Nanobody variants against a phage tail protein

An asparagine in a loop near the N-terminus of this phage tail protein is the landmark of the site, offering the nanobody both its backbone and its side-chain amide. A short strand and another loop follow it, and a helix from further along the chain lies nearby.

The target sequence: MIEINGTQHEQFVWVDEFNYQAIAEQSERALNGAPHIEKTAIHVGRPITLQSQLESATIYKALFAHATSTLTDFTITIRGTVYQVMWDHSQQPVTGTPIAMYSDAEPEHFQDVTLKLKTV

The starting nanobody, a VHH of 120 residues: EVQLVESGGGLVQPGGSLTLSCAASGFTISHFLMAWYRQAPGKKRELVAGIYGNGFAFYDDSVKGRFTISRDNAKNSVYLQMNSLRAEDTAVYYCAREGPSPGYSGRRVWGQGTLVTVSS

The two are predicted to dock like this:
Amino acid sequence: MIEINGTQHEQFVWVDEFNYQAIAEQSERALNGAPHIEKTAIHVGRPITLQSQLESATIYKALFAHATSTLTDFTITIRGTVYQVMWDHSQQPVTGTPIAMYSDAEPEHFQDVTLKLKTV
Amino acid sequence: EVQLVESGGGLVQPGGSLTLSCAASGFTISHFLMAWYRQAPGKKRELVAGIYGNGFAFYDDSVKGRFTISRDNAKNSVYLQMNSLRAEDTAVYYCAREGPSPGYSGRRVWGQGTLVTVSS
Repeated sequence: MIEINGTQHEQFVWVDEFNYQAIAEQSERALNGAPHIEKTAIHVGRPITLQSQLESATIYKALFAHATSTLTDFTITIRGTVYQVMWDHSQQPVTGTPIAMYSDAEPEHFQDVTLKLKTV
Repeated sequence: EVQLVESGGGLVQPGGSLTLSCAASGFTISHFLMAWYRQAPGKKRELVAGIYGNGFAFYDDSVKGRFTISRDNAKNSVYLQMNSLRAEDTAVYYCAREGPSPGYSGRRVWGQGTLVTVSS
């Protein structure tokens, strides 16, 4: 159960929750080339990648619109824990594969919907 | 029982205004994305506007600047203010509680709809 903007999203999973520390240590050393490592320098923003196998077009459009208009931090809640985050605009923060019933119709659903966020 | 009941539809002249209401029962709207859809004769039902639990609203391009979605959690209701109405806005308007996908417990809940006719 993940909450975004006061709304529950039942099908998103935090896919990189348990991969961060190993990747972050290597990246911080590579990024930090300097001989001094400060705790603030190692707080580069933890990635939070959320993925859903299937979402309605309305949910996709809502997330896409929020990512387009929201350039500051906001909160999400994952299993009762609140995280302060931003959309990661260094990547495409909201992506998904449209599922359309007809070639000339707007899609009713999107599959493999991926949300790219980072902690602040 | 979860129900959505729309009201406020009617006949209005081009350039006119109309306010639709959606009263929810059986659940509290405060934690759900709520939306308005419309269906014109011979067309598929299409998204008009949506609103997150925290009040973030988004709109189809065809109604931006003319329609405003809002929510009143104390009345457990959602509204659509429609201004500068045009003939192409003629449709049955449906209130919806969004769900994540078809076939899961979080599936969308529909109201019965209210007819809006824009004609001179």

Nothing here is measured: the structures are predicted, and the effect of each mutation is inferred from how the computed interface ranks. Nanobody numbering is sequential along the chain.

At the start, binder Y52, G53 and N54 in CDR2 gather around that asparagine, target N5, while binder F56 and F58 lie against the helix. The binder's framework residues Y37 and L47 meet the helix at target T58. CDR1 pairs with the backbone of target Q8, and CDR3 reaches target Q11, L54, S56 and H109. Each step makes a mutation in the working design, meaning the best variant so far, and is compared with it.

Step 1. P100S, in CDR3, ranks higher and enters the working design. The proline rests against target Q11 and makes a backbone hydrogen bond with target S56. The serine instead lies against target H9 and E10 and hydrogen-bonds to Q11 and the backbone of E10. Binder S101 also picks up target Q11, and binder S105 bonds to target E10. Proline restricts the backbone and has no amide hydrogen, so removing it plausibly lets CDR3 settle along this target loop.

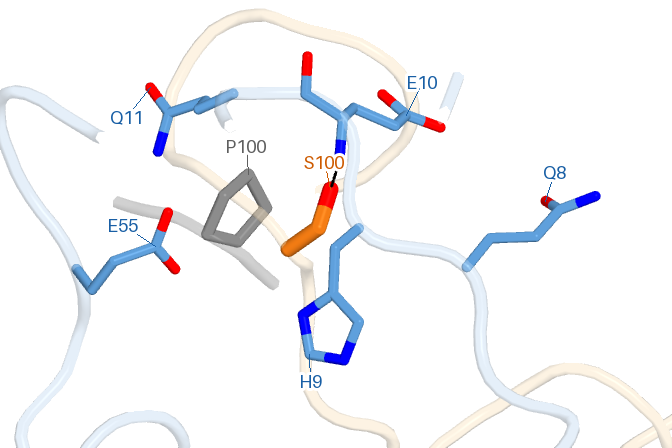
P100S beside target Q8, H9, E10, Q11 and E55, with the old side chain in gray, the new one in orange and target residues in blue. These views use one predicted model apiece and draw its polar contacts as dashes; the text goes by what most predictions agree on, which may be fewer bonds.

Step 2. G103S, further along CDR3, also ranks higher and is carried forward. Neither glycine nor serine keeps a consistent contact with the target, and the hydrogen bond from binder S105 to target E10 disappears. The contacts do not explain the gain, though serine may narrow the range of shapes the loop can take.

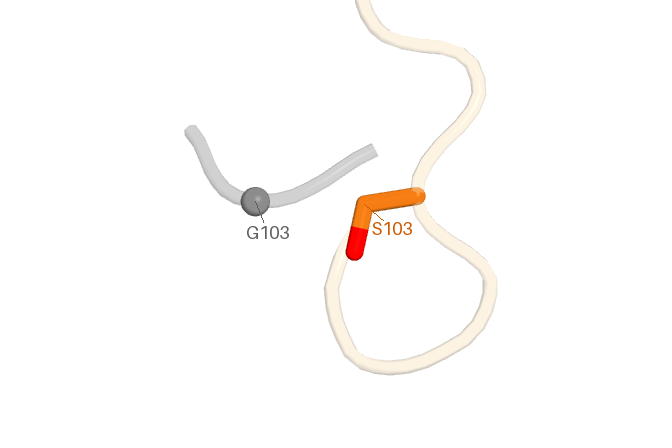
G103S, with the old binder laid onto the new pose and no target residue near enough to draw.

Step 3. F58Y, in CDR2, ranks far lower, so the phenylalanine stays. Its ring lies on A62 and A65 of the target helix, whose methyl groups make a shallow, nonpolar surface. With tyrosine, the nanobody cannot be placed reliably, leaving no new contacts to interpret. The added hydroxyl may find neither room nor a polar partner there.

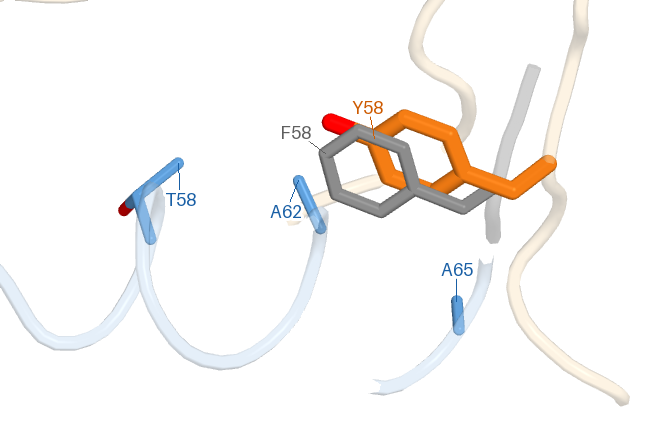
F58Y with target T58, A62 and A65.

Step 4. P102S, in CDR3, ranks about level with the working design and is not kept. At this stage the proline touches target L54, E55 and H109. Serine gives up that packing and makes a backbone-mediated hydrogen bond with target Q11, apparently an even exchange.

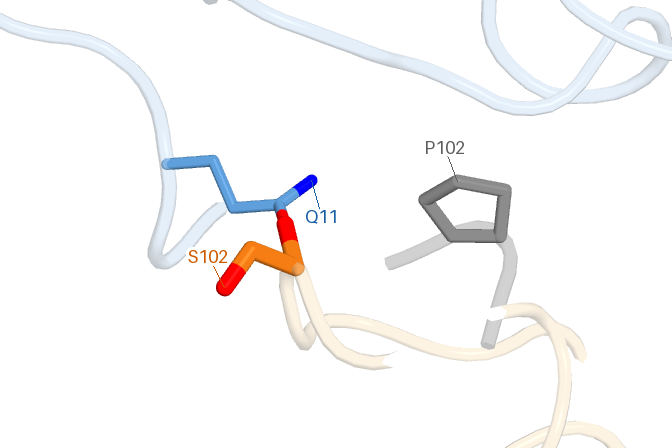
P102S near target Q11, with the old binder laid onto the new pose.

Step 5. P102L likewise leaves the ranking about where it was, and proline remains. Leucine hydrogen-bonds with target Q11 much as serine does and leans on Q11 and L54, but lacks the proline's contacts with target E55 and H109. Since a small polar residue and a larger hydrophobic one fare alike, this position seems to ask little of its side chain.

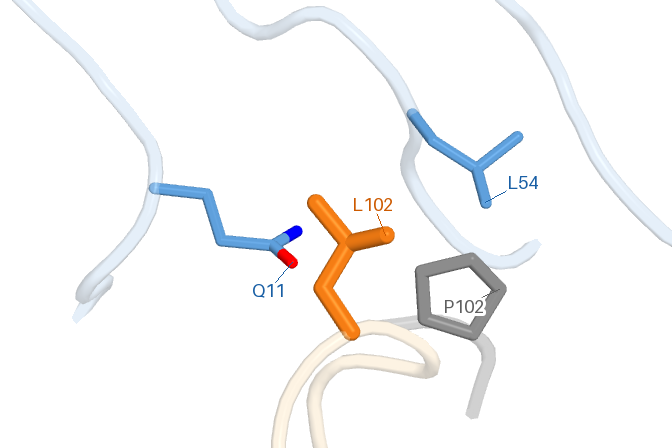
P102L near target Q11 and L54, with the old binder superposed on the new pose.

Step 6. Y52D, in CDR2, ranks far higher and joins P100S and G103S in the working design. The tyrosine spans the site, touching target N5, T7 and A62 and hydrogen-bonding to the backbone of target L63. The much shorter aspartate simply hydrogen-bonds to target N5. Around it, binder F32 gains contact with target Q8 and binder F58 with target K61, while binder G53 loses its backbone pairing with target N5. A reasonable reading is that the ring, for all its contacts, is too bulky for the space between loop and helix, and its removal lets the neighbours seat better.

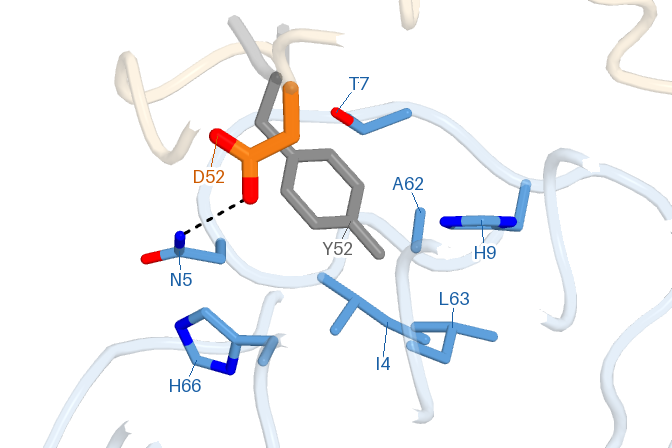
Y52D among target I4, N5, T7, H9, A62, L63 and H66.

Step 7. E98Y, at the base of CDR3, ranks lower and is dropped. Glutamate rests against target T58, whereas tyrosine covers target S56, T58 and I59 and hydrogen-bonds to T58. Meanwhile, binder S101 stops packing against target E10. The ring may win its local contacts by nudging the rest of CDR3 out of position.

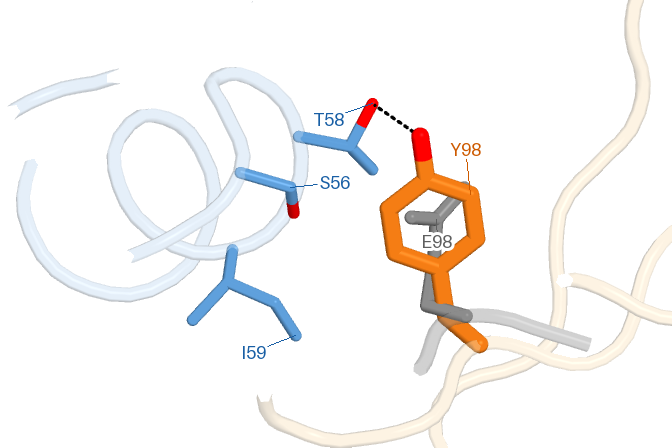
E98Y with target S56, T58 and I59.

Step 8. F32Y, in CDR1, makes no real difference to the ranking, so phenylalanine is retained. Both rings lie against target Q8, and the hydroxyl finds no partner on the target. The same chemical change that is so costly at binder position 58 is tolerated here, perhaps because the tip of this ring has free space.

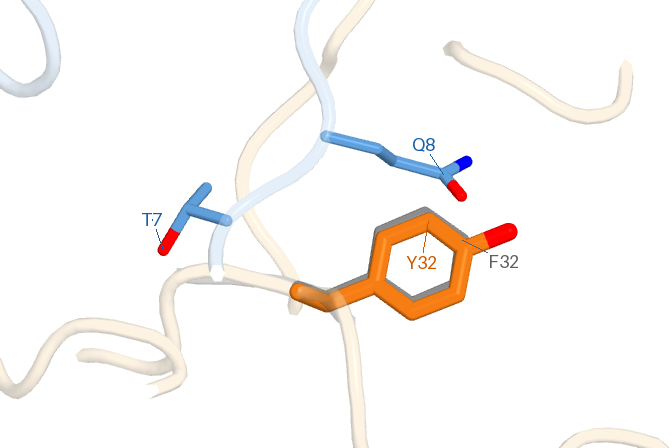
F32Y beside target T7 and Q8.

Step 9. S100G ranks about the same, and the working design keeps serine. By now that serine lies against target E10 and pairs with its backbone. Glycine instead makes a backbone-mediated bond with target Q11, while binder R107 gains a salt bridge to target E10 and binder F32 slips off target Q8. Because the serine side chain is dispensable here, the gain in step 1 probably owes more to losing proline than to adding a hydroxyl.

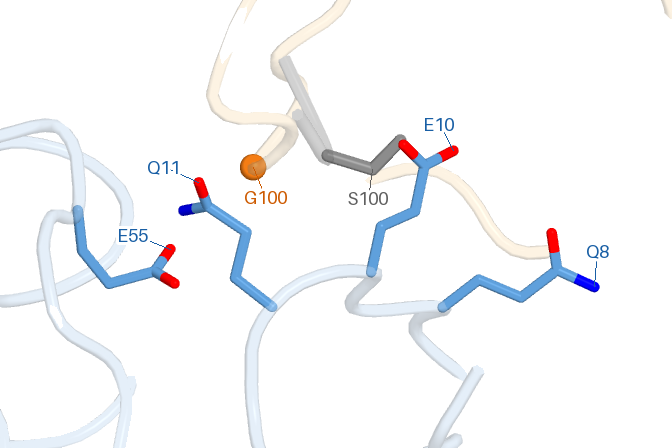
S100G with target Q8, E10, Q11 and E55.

Step 10. G53Q, in CDR2, ranks far lower and is discarded. The glycine makes a backbone-mediated hydrogen bond with target T7, and the glutamine variant has no dependable predicted pose. Glycine can approach a partner closely and adopt backbone angles that strain other residues, and either property could matter in this turn.

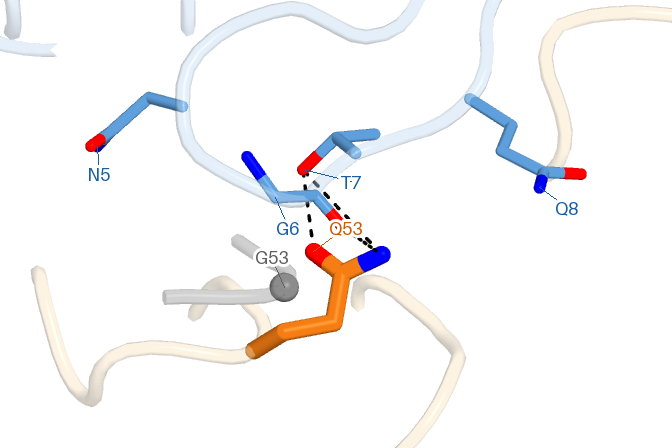
G53Q beside target N5, G6, T7 and Q8.

Step 11. F56Y, also in CDR2, ranks on a par with the working design and is not adopted. Tyrosine preserves the phenylalanine's packing against target A65, H66 and S69 and adds hydrogen bonds to S69 and the backbone of A65. These may do little more than replace bonds to water, leaving the shared aromatic ring as the useful part.

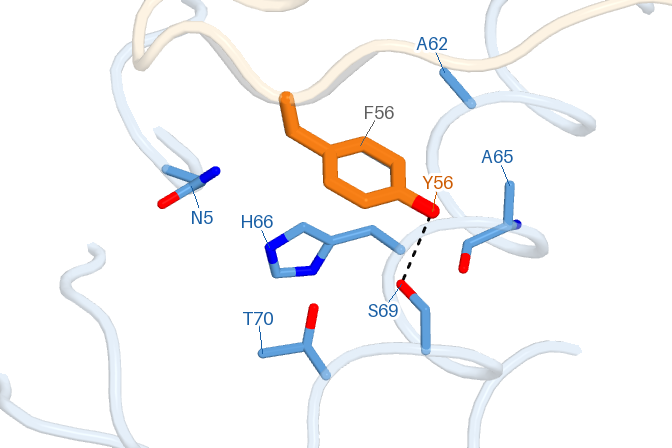
F56Y with target N5, A62, A65, H66, S69 and T70.

Step 12. P102Y leaves the ranking essentially unchanged, so proline stays. In the current working design, the proline only grazes target Q11. Tyrosine reaches across target Q11, L54 and H109, with hydrogen bonds to Q11, H109 and the backbone of target S56. That such an expansion earns nothing suggests this edge of the site has little say in the ranking.

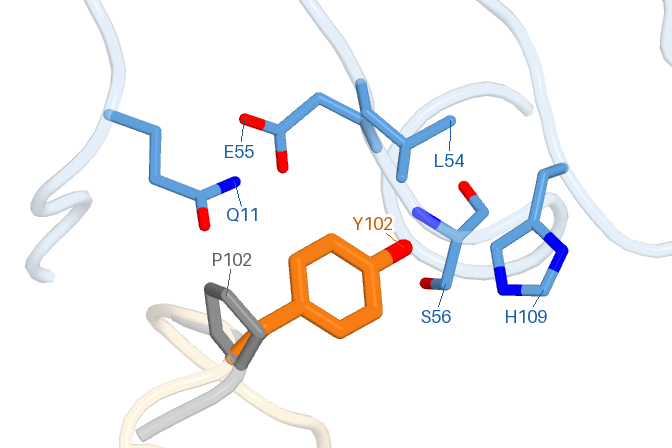
P102Y among target Q11, L54, E55, S56 and H109.

Step 13. G53N ranks far lower, and glycine is retained. As with glutamine, the prediction settles on no trustworthy complex, so the fate of the glycine's hydrogen bond with target T7 cannot be read. Asparagine is shorter and often substitutes for glycine in turns. Its failure therefore hints at a lack of room for a side chain, although backbone strain remains possible.

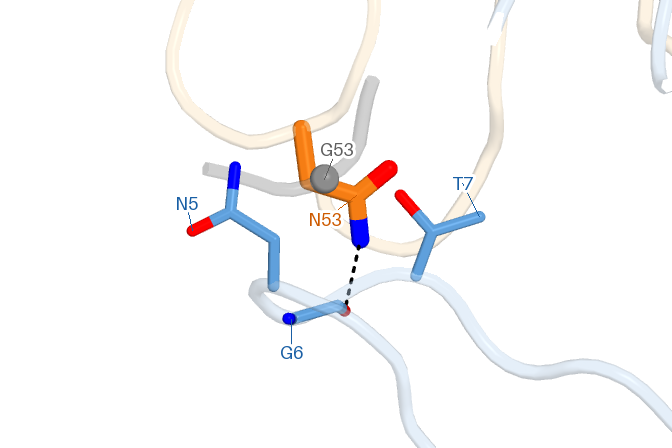
G53N beside target N5, G6 and T7.

Step 14. H31N, in CDR1, ranks about level and is not carried forward. Like histidine, asparagine hydrogen-bonds to target E3, rests against target Q8 and pairs with the Q8 backbone. It also adds a bond to the backbone of target G6. Either polar side chain seems adequate, with the main-chain pairing common to both.

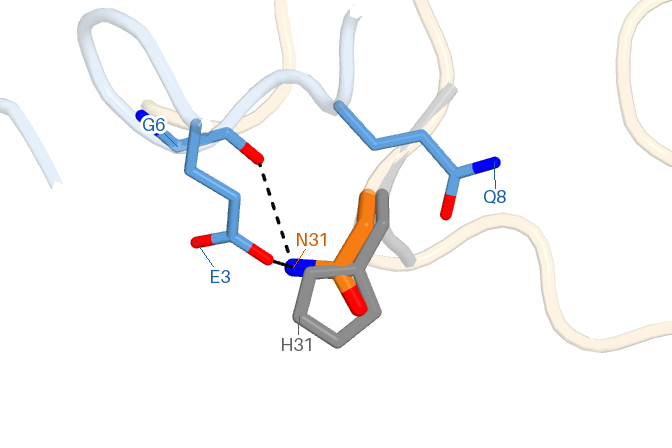
H31N with target E3, G6 and Q8.

Step 15. N54E, in CDR2, holds roughly the same rank, and asparagine stays. Glutamate loses the side-chain hydrogen bond to target N5 but keeps the backbone pairing and packing there, and extends to target G6. The backbone interaction thus looks more central than the amide, and a negative charge is tolerated.

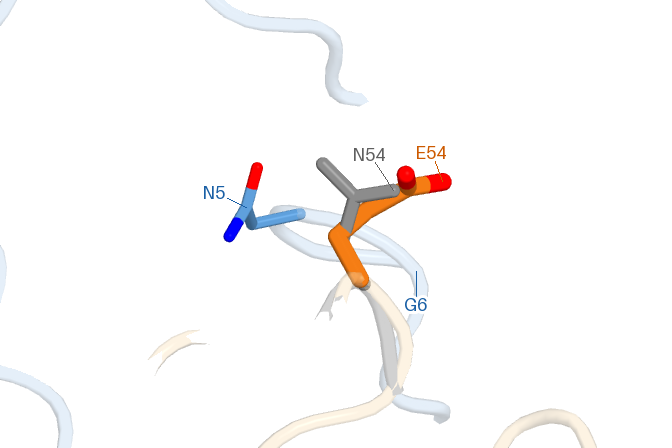
N54E beside target N5 and G6.

Step 16. S30L, in CDR1, ranks much the same and is set aside. Serine only brushes target G6, and leucine makes no lasting contact with the target. There appears to be no hydrophobic surface within its reach.

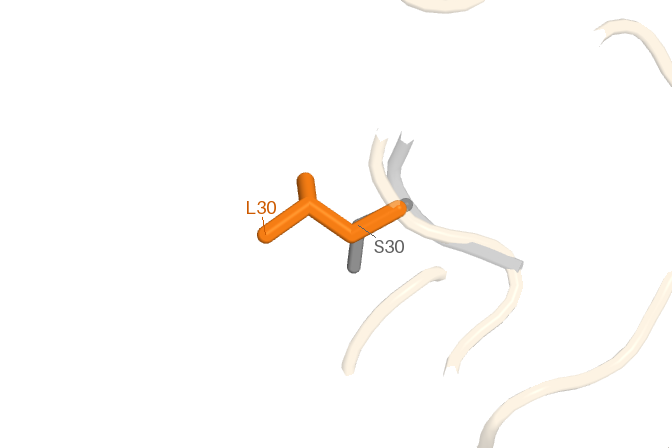
S30L, with no target residue close enough to be shown.

Step 17. S30K also brings no clear change in rank, so serine remains. Lysine, like serine, just skims target G6, and its charge finds no partner on the target. Together with the leucine result, this suggests that binder position 30 sits at the exposed rim of the interface.

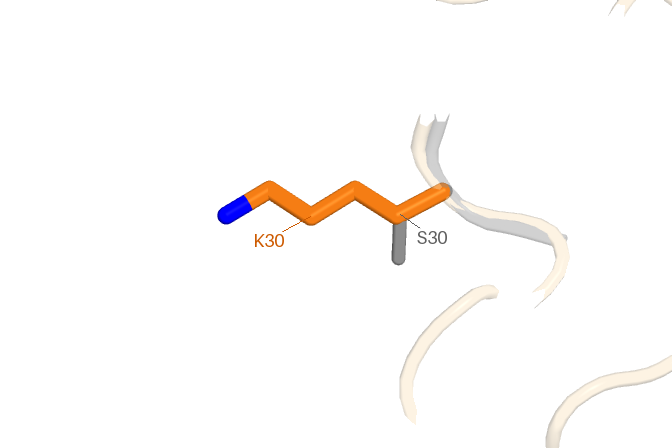
S30K near target G6.

Step 18. D52G ranks about even with the working design, which keeps aspartate. Glycine gives up the hydrogen bond to target N5 and only just reaches target T7. Binder N54 trades its backbone pairing with target N5 for a different hydrogen bond to the same backbone, so even that geometry has some give. With no side chain at all performing comparably, the large gain in step 6 most likely comes from removing tyrosine, with little owed to the carboxylate.

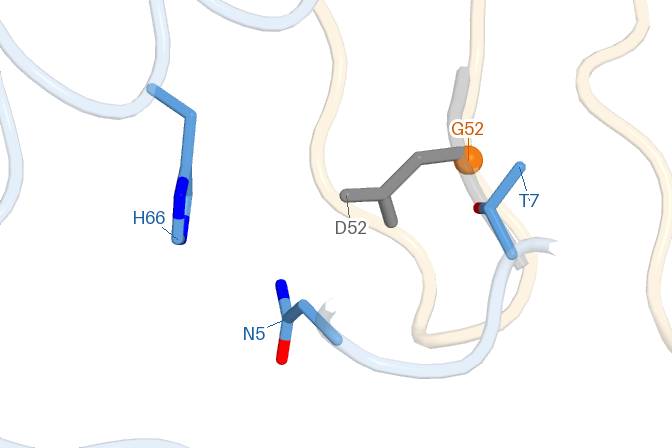
D52G with target N5, T7 and H66.

Step 19. P102L, now in the design that carries Y52D, again ranks about the same and is not kept. Leucine lies against target Q11, which the proline scarcely reaches. The position is as tolerant in this background as it is in step 5.

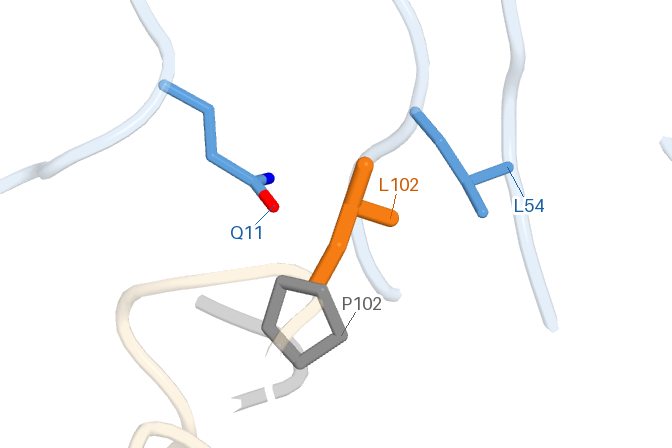
P102L beside target Q11 and L54.

The best design overall is the one from step 6, P100S/G103S/Y52D. It ranks far higher than the start, and its interface is predicted with confidence.

Its sequence: EVQLVESGGGLVQPGGSLTLSCAASGFTISHFLMAWYRQAPGKKRELVAGIDGNGFAFYDDSVKGRFTISRDNAKNSVYLQMNSLRAEDTAVYYCAREGSSPSYSGRRVWGQGTLVTVSS

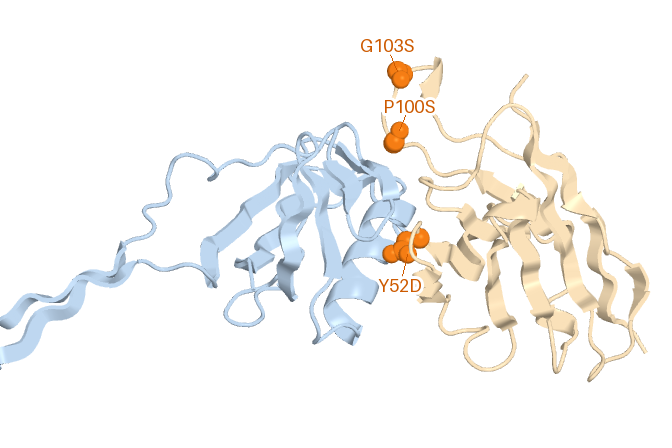
The whole final complex, with the target in pale blue, the binder in pale orange and the side chains that differ from the start as orange spheres.

The predictions favor a binder that covers the target helix with mostly nonpolar side chains and follows the target's N-terminal segment with hydrogen bonds. On the helix, binder F58 lies over target K61, A62 and A65, and binder F56 over target A65, H66 and S69. Phenylalanine is strongly preferred to tyrosine at binder position 58, whereas either ring serves at 56. Binder Y37, L47 and E98 surround target T58, and binder L33 touches target I59, though of these only E98 is varied.

Beside target N5 and T7, the predictions favor a compact CDR2, with a small residue such as aspartate or glycine at 52, glycine at 53, and asparagine or glutamate at 54. In CDR1, histidine or asparagine at 31 and an aromatic ring at 32 suit target Q8. Along target E10 and Q11, CDR3 does well with serine or glycine at 100, supported by binder S101. Serine is also favored over glycine at binder position 103, for reasons the contacts leave open, while binder positions 30 and 102 accept everything tried.

The binder residues to avoid, on these predictions, are tyrosine at 52, 58 or 98, glutamine or asparagine at 53, and proline at 100. Extra contacts alone do not lift the ranking, and predicted binding seems to gain most when the loops are freed of bulk or constraint where they meet the target closely.